Tuning a nanobody against an Actinomycetes protein

The target is an unannotated protein from an Actinomycetes bacterium, possibly a single domain of it.

Target sequence: MIDMDAPQVAMQRGKELSEKLRAVNGVVEVRGKGLLLAAELKPELDAKKIASQLLDQGLIVNGVTSHALRLAPPLTVSSAEIDEAISIIKQVVQ

Starting binder, a 126-residue nanobody: DVQLVESGGGLVQAGGSLRVSCAASGRTSGVYLMGWFRQAPGKEREFVAAISLSGGSTYYADSVKGRFTISRDSAKNTVYLQMNSLKPEDTAVYYCAAADVSEDFGIILLSSFGYWGQGTQVTVSS

A model of the two together, with the target as the first chain:
Amino acid sequence: MIDMDAPQVAMQRGKELSEKLRAVNGVVEVRGKGLLLAAELKPELDAKKIASQLLDQGLIVNGVTSHALRLAPPLTVSSAEIDEAISIIKQVVQ
Amino acid sequence: DVQLVESGGGLVQAGGSLRVSCAASGRTSGVYLMGWFRQAPGKEREFVAAISLSGGSTYYADSVKGRFTISRDSAKNTVYLQMNSLKPEDTAVYYCAAADVSEDFGIILLSSFGYWGQGTQVTVSS
């Protein structure tokens, strides 16, 4: 078994999530550090409506402002889980 | 190592109410989110409602919002789903589920629910 340093893994997963979020049509900016991220949506998108649609597709989003989604997955998030979350976000936001 | 037991299912006429409950036991100290899913015959299992055991936040599928209320009794490790204004479309097996994902998350995948009860049948007659 290979032990991974949790701070290094969290930074790697945060960079991965941030890069993939920036590639989503409808996301205009990604802010934050590590896994503590916010995805700024296009101003015509209603973040509350987006959060409701995300839930319908399998993603709970707890932190929502008028135009941003708070994305703070657990430190143990896998690349596969990031891909699943991004897939759901793309379905709803594009 | 977490056991979930549902109860309270049954037959009810459209427009009626029913309350289902889910008792959690075992190694529950790491369970941060509990909720309800349902599966109608021939359909995929779908999310109904969830409650954060750490922050108390609640989440509802659009199809049940305003009619269903999820709540908890922290003293008993029990979660309740109060179902009002029931419709035939609400007929399904209702499953209690739990996730060991930590609190204060901005996102949680529904696929992260890893603990499941055996389900309780809710039938709404027209």

The site combines a strand running from Leu59 to Val61, loops carrying Asn62 and Pro73, and helices bearing Leu55 and Glu84. Both chains are numbered sequentially, without an antibody scheme. All structures and binding outcomes here are computed predictions, not measurements.

Every substitution is in the binder. Each mutant is built on and compared with the reference, the best design so far, and its substitutions carry forward only if it becomes the new reference.

1. Is it correct that the D104N, I108V, S111R mutant outperforms the reference in predicted binding? Result: Incorrect; it underperforms badly. In the reference's CDR3, Asp104 grazes target Arg70, Ile108 pairs backbones with target Ile60, and Ser111 hydrogen-bonds to target Glu84. The mutant has no reliable pose, so its contacts are unknown.

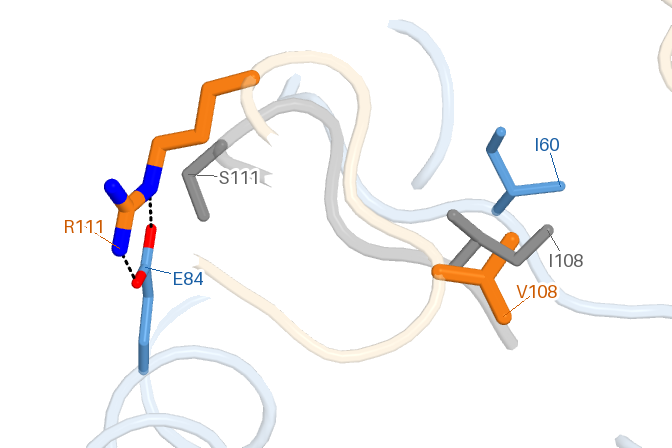
I108V and S111R near target Ile60 and Glu84, with old side chains gray, new ones orange and target residues blue. Dashes in these pictures mark polar contacts in a single prediction; the description keeps to bonds found in a majority of the models.

2. Would I regret ordering D104N with I108V? Result: Probably; predicted binding gets worse. These substitutions remove a charge near target Arg70 and a methyl group near Ile60, and the pose is again uncertain. The drop is smaller than before, suggesting that S111R did additional harm.

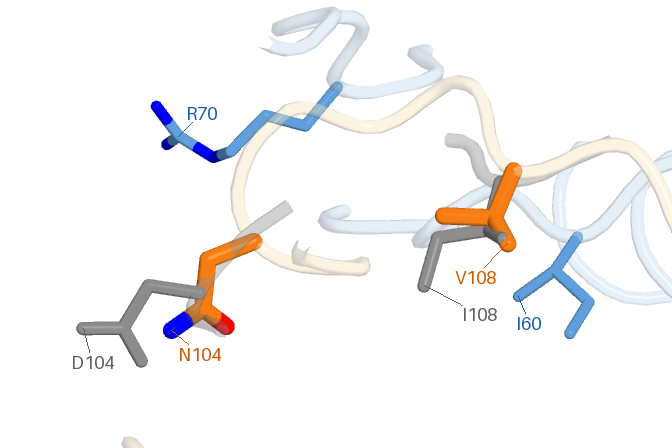
I108V and D104N with target Ile60 and Arg70.

3. Is the F105I, I108V, L110A mutant worse than the reference? Result: Yes, its predicted binding is far worse. Binder Leu110 lies against target Leu55, Gly58 and Ile60, a surface alanine is probably too short to cover. Without a dependable pose, the cause stays open.

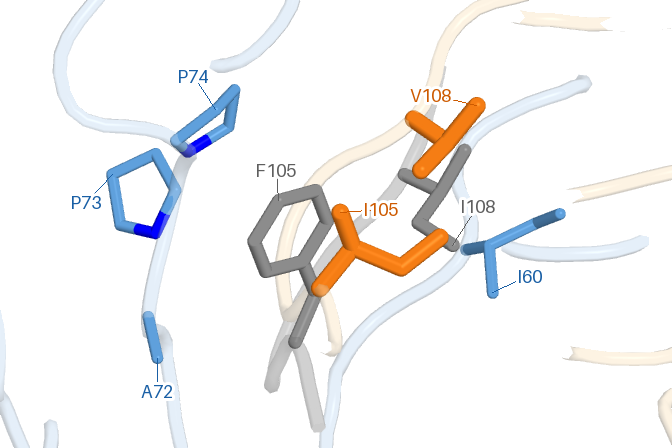
F105I and I108V with target Ile60, Ala72, Pro73 and Pro74.

4. Is the E103R, F105T mutant a stronger binder? Result: No, it is predicted to be much weaker. Binder Glu103 has no lasting contact and Phe105 only brushes the target, so the old contacts do not explain this. No convincing new pose emerges.

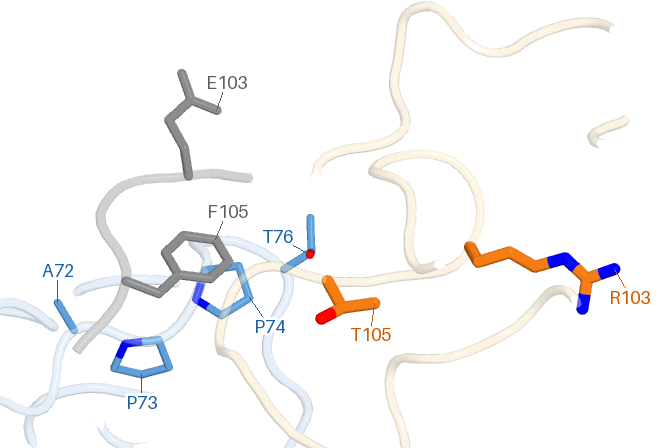
F105T and E103R, overlaid on the earlier pose, near target Ala72, Pro73, Pro74 and Thr76.

5. Does the D100E, I107L, S112R mutant gain or lose affinity? Result: It gains a great deal of predicted affinity and becomes the reference. Where binder Ser112 hardly reached target Glu81, arginine forms a salt bridge, hydrogen-bonds to Thr76 and rests on Pro74. Binder Leu107 gives up target Val61 but keeps Leu59, Leu71 and Pro73, adding a backbone bond to Ala72. Position 100 makes no steady contact either way. Arginine's reach and charge plausibly help, though no substitution is isolated.

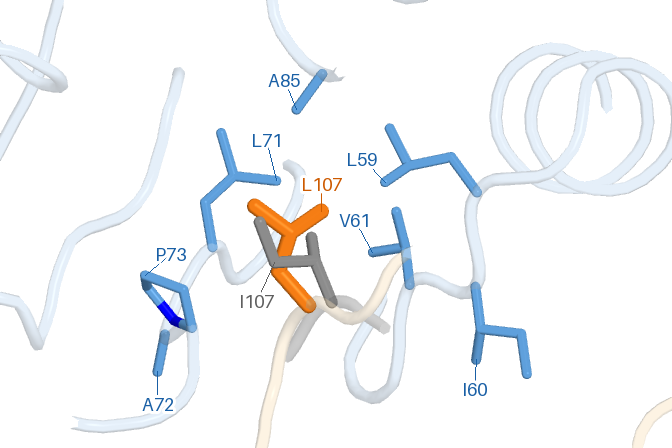
I107L among target Leu59, Val61, Leu71, Ala72 and Pro73.

6. Does F105Y with L109H compromise binding? Result: Yes, severely, in the prediction. Binder Phe105 now makes backbone bonds to target Asn62 and Arg70, which tyrosine loses. Binder His109 still touches target Leu59 and Glu84 but leaves Glu81; its polar ring may suit this spot less than leucine.

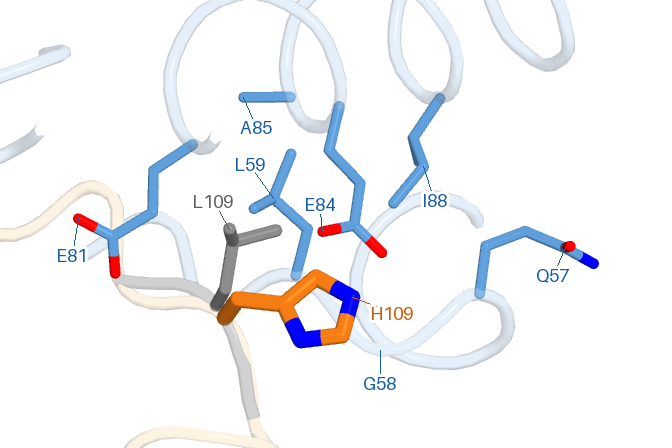
L109H beside target Leu59, Glu81 and Glu84.

7. Is it correct that the D104K, L107V, L109P mutant outperforms the reference? Result: Incorrect; predicted binding falls steeply. No trustworthy pose remains. Lysine puts positive charge where the backbone of binder Asp104 bonds to target Arg70, while valine and proline replace leucines lying against target Leu59. Any could be responsible.

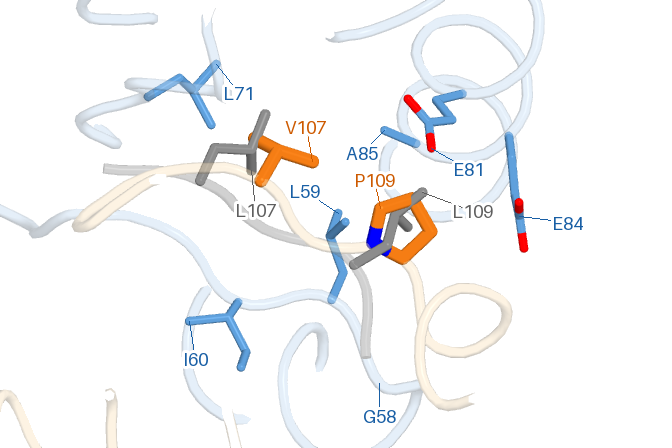
L107V and L109P near target Leu59, Leu71 and Glu84.

8. Would I regret ordering F105S with R112L? Result: Probably; modelled binding gets worse. Binder Ser105 keeps a backbone bond to target Asn62, loses the one to Arg70, and meets Pro73 and Pro74. Binder Leu112 touches target Glu81 but cannot replace arginine's salt bridge or its bonds to Thr76, a likely cost.

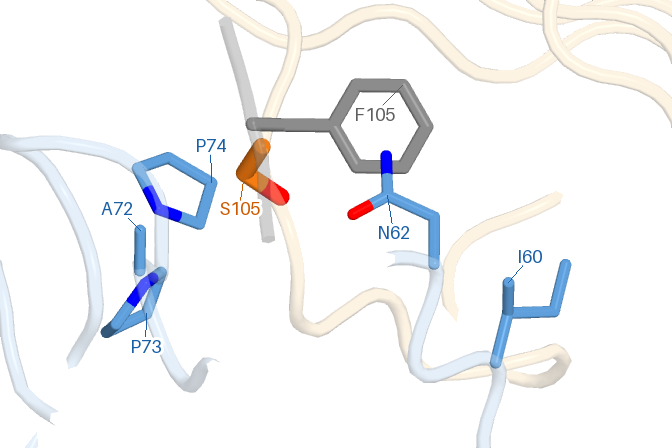
F105S with target Asn62, Pro73 and Pro74.

9. Is the D104N, G106P, L107Y mutant worse than the reference? Result: Yes, it is predicted to bind far worse. Binder Gly106 pairs backbones with target Asn62 and Ala72, and proline lacks the amide hydrogen such pairing uses. Tyrosine may also crowd Leu107's place, but the pose is too uncertain to tell.

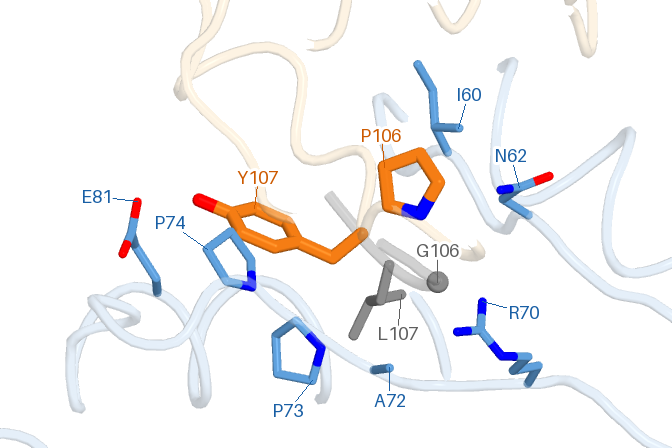
L107Y and G106P, overlaid on the earlier pose, near target Asn62, Ala72 and Pro73.

10. Is the Y59K, F105N, L107Q mutant a stronger binder? Result: No, its computed binding is much weaker. Binder Tyr59, in CDR2, covers target Ile60 and hydrogen-bonds to Asn62, while Leu107 occupies a nonpolar patch. Replacing these and Phe105 with polar or charged residues probably sacrifices packing, though no reliable pose confirms it.

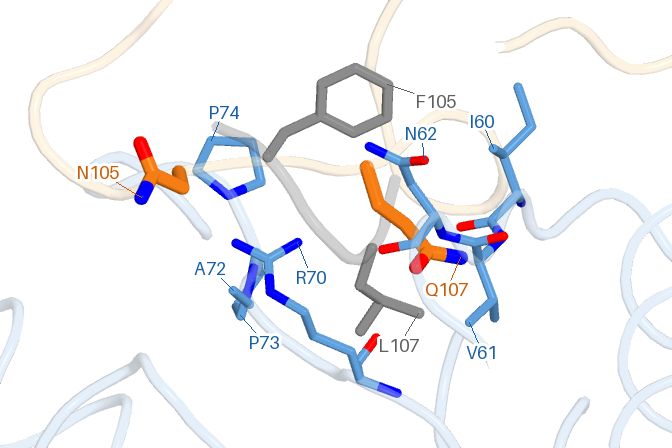
L107Q and F105N, overlaid on the earlier pose, near target Ile60, Asn62 and Pro73.

11. Does the D104W, F105D mutant gain or lose affinity? Result: It loses predicted affinity heavily. The pose shifts: binder Trp104 spreads across target Leu71, Pro73 and Val77, and Asp105 forms a salt bridge with target Arg70. Binder Gly106 and Leu107 lose their backbone bonds to target Ala72, and the new contacts apparently cannot compensate.

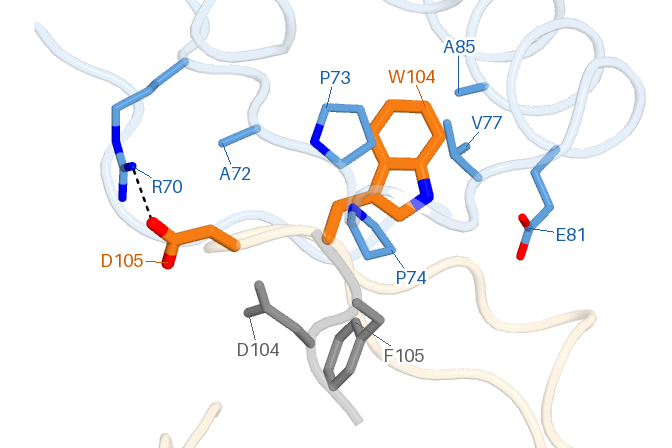
D104W and F105D, with the old binder overlaid on the new pose, near target Arg70, Ala72 and Pro73.

12. Do G55D, S57N and I108V compromise binding? Result: No, they are a predicted improvement, and this mutant becomes the reference. In CDR2, Asp55 hydrogen-bonds to target Asn62 where glycine had no steady contact, and Asn57 preserves serine's bond to the same residue. Binder Val108 stops packing against target Ile60 but keeps the backbone pairing. Polar partners for Asn62's amide may explain the gain.

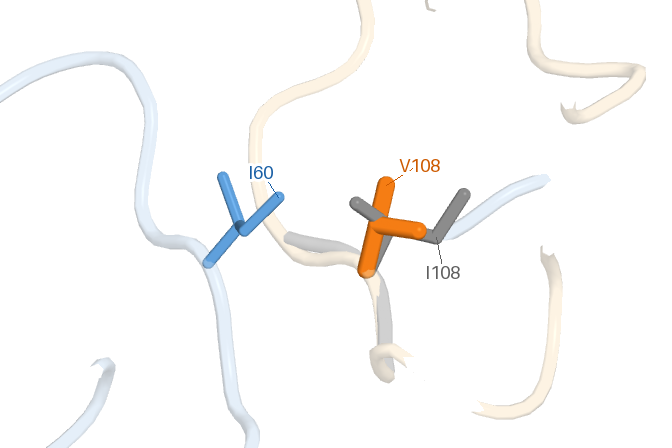
I108V beside target Ile60.

13. Is it correct that the V101P, G106Y mutant outperforms the reference? Result: Incorrect; it underperforms by a wide predicted margin. Binder Pro101 loses valine's faint touch on target Pro74. Binder Tyr106 keeps glycine's backbone bonds and adds packing around target Asn62 and Arg70, but neighbouring Asp104 and Phe105 lose their backbone bonds to Arg70. The ring may displace them.

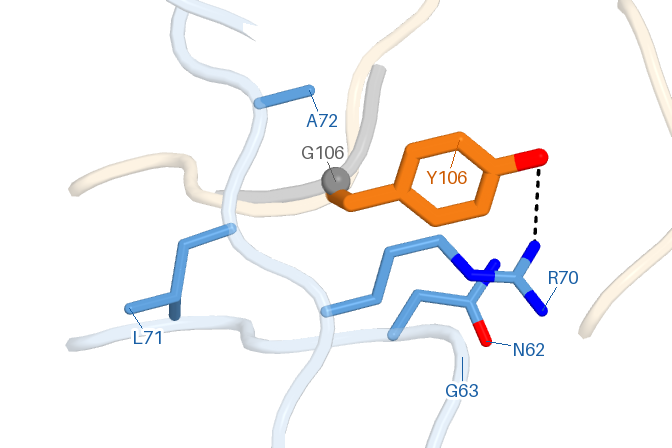
G106Y among target Asn62, Gly63, Arg70 and Ala72.

14. Would I regret ordering Y59K with D104N? Result: Probably; expected binding gets worse. Binder Lys59 still touches target Ile60 and bonds to the nearby backbone, but binder Asp55 and Asn57 release target Asn62. Binder Asn104 loses the backbone bond to target Arg70. Either substitution could be at fault.

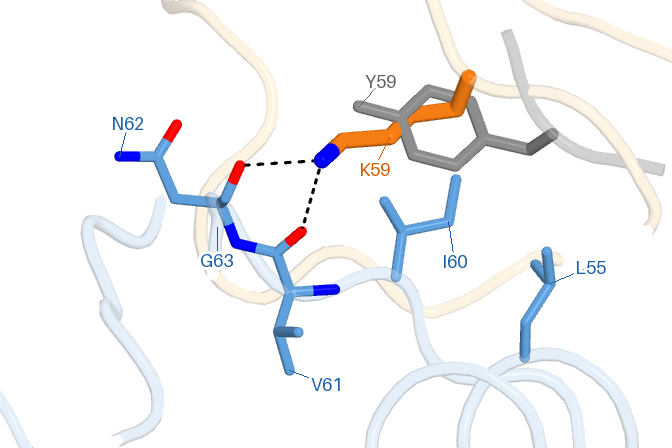
Y59K with target Ile60, Val61 and Asn62.

15. Is the G106I, L109V mutant worse than the reference? Result: Yes, far worse in modelled binding. Binder Val109 keeps leucine's partners. Like tyrosine, binder Ile106 adds packing while Asp104 and Phe105 lose their bonds to target Arg70, which again suggests little room for a side chain here.

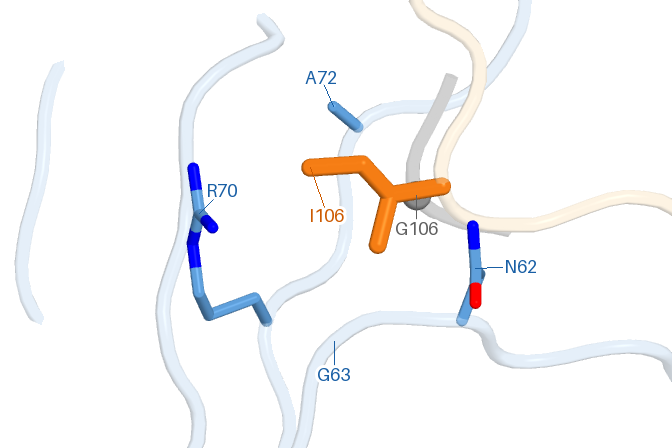
G106I among target Asn62, Arg70 and Ala72.

16. Is the Y32G, S52G, F105T mutant a stronger binder? Result: No, it is predicted to be about equivalent, so the reference stays. Binder Tyr32, in CDR1, and Ser52, in CDR2, have little target contact to lose. Binder Thr105 trades phenylalanine's contacts with target Asn62 and Arg70 for packing on Pro73 and Pro74, perhaps an even exchange.

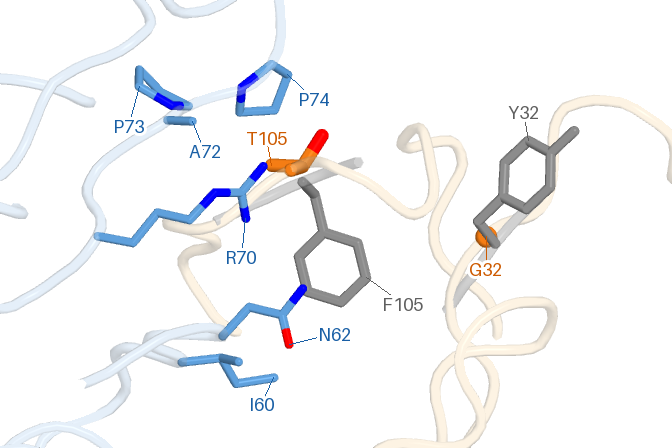
F105T and Y32G, with target Asn62, Arg70, Pro73 and Pro74.

17. Does the F105L, L107F, F113L mutant gain or lose affinity? Result: It loses predicted affinity. Binder Phe107 reaches target Val77 and Ala85 but gives up Leu59 and the Ala72 backbone bond. Binder Leu105 only skims the target, Leu113 loses a faint touch on target Ile60, and CDR2's hydrogen bonds to Asn62 disappear. The larger ring at 107 may unseat the loop.

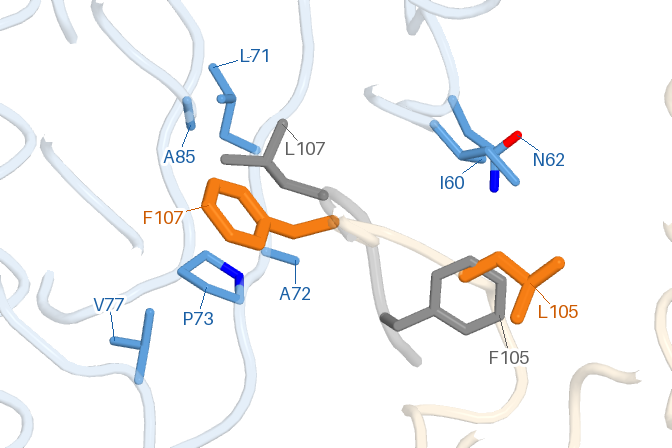
L107F and F105L near target Asn62, Leu71, Val77 and Ala85.

18. Does Y59W with F105T compromise binding? Result: No, it is a predicted improvement and becomes the reference. Binder Trp59 swaps tyrosine's hydrogen bond to target Asn62 for one to the Val61 backbone, and extends its packing to Leu55. Binder Thr105 again settles against the target's prolines, and Phe113 now leans on target Ile60. The broader indole plausibly helps, since the previous Thr105 mutant only tied, but neither substitution is tested alone.

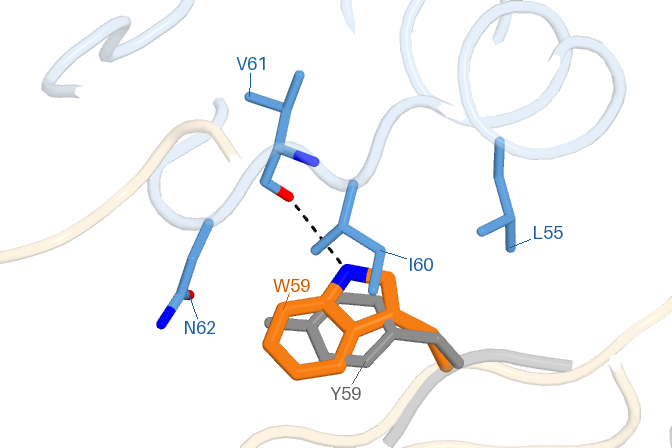
Y59W against target Leu55, Ile60, Val61 and Asn62.

This last mutant is the best overall, with a confidently modelled interface and far better predicted binding than the start. It carries G55D, S57N, Y59W, D100E, F105T, I107L, I108V and S112R.

Final sequence: DVQLVESGGGLVQAGGSLRVSCAASGRTSGVYLMGWFRQAPGKEREFVAAISLSDGNTWYADSVKGRFTISRDSAKNTVYLQMNSLKPEDTAVYYCAAAEVSEDTGLVLLSRFGYWGQGTQVTVSS

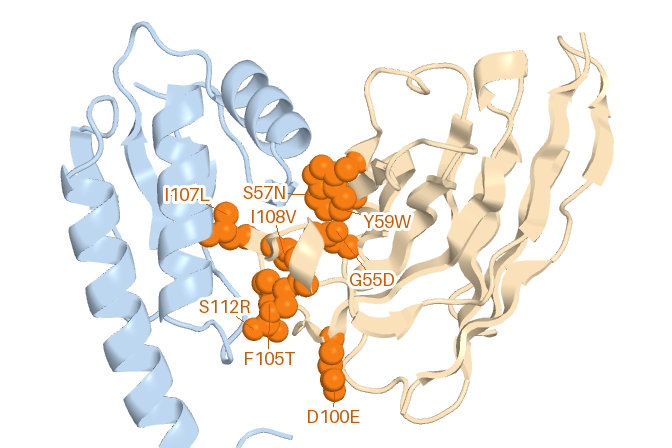
The final complex, with the target pale blue, the binder pale orange and side chains that differ from the start as orange spheres.

The predictions favor a CDR3 whose residues 106 to 110 pair backbones with target Gly58, Ile60, Asn62 and Ala72. Within it they favor glycine at 106, leucines at 107 and 109 against target Leu59, and leucine at 110 over Ile60. On either side, Asp104 holds its backbone to target Arg70, threonine at 105 can rest on the prolines, and a long, positive Arg112 reaches Glu81 and Thr76. In CDR2, they favor polar side chains at 55 and 57 for target Asn62, and a broad aromatic at 59 over Leu55 and Ile60.

Although these lessons come from combined substitutions, the predictions argue against bulk or proline at binder position 106, aromatic or polar residues at 107, and losing Asp104 or Arg112. Extra packing appears to be a poor trade when it disturbs the backbone pairing.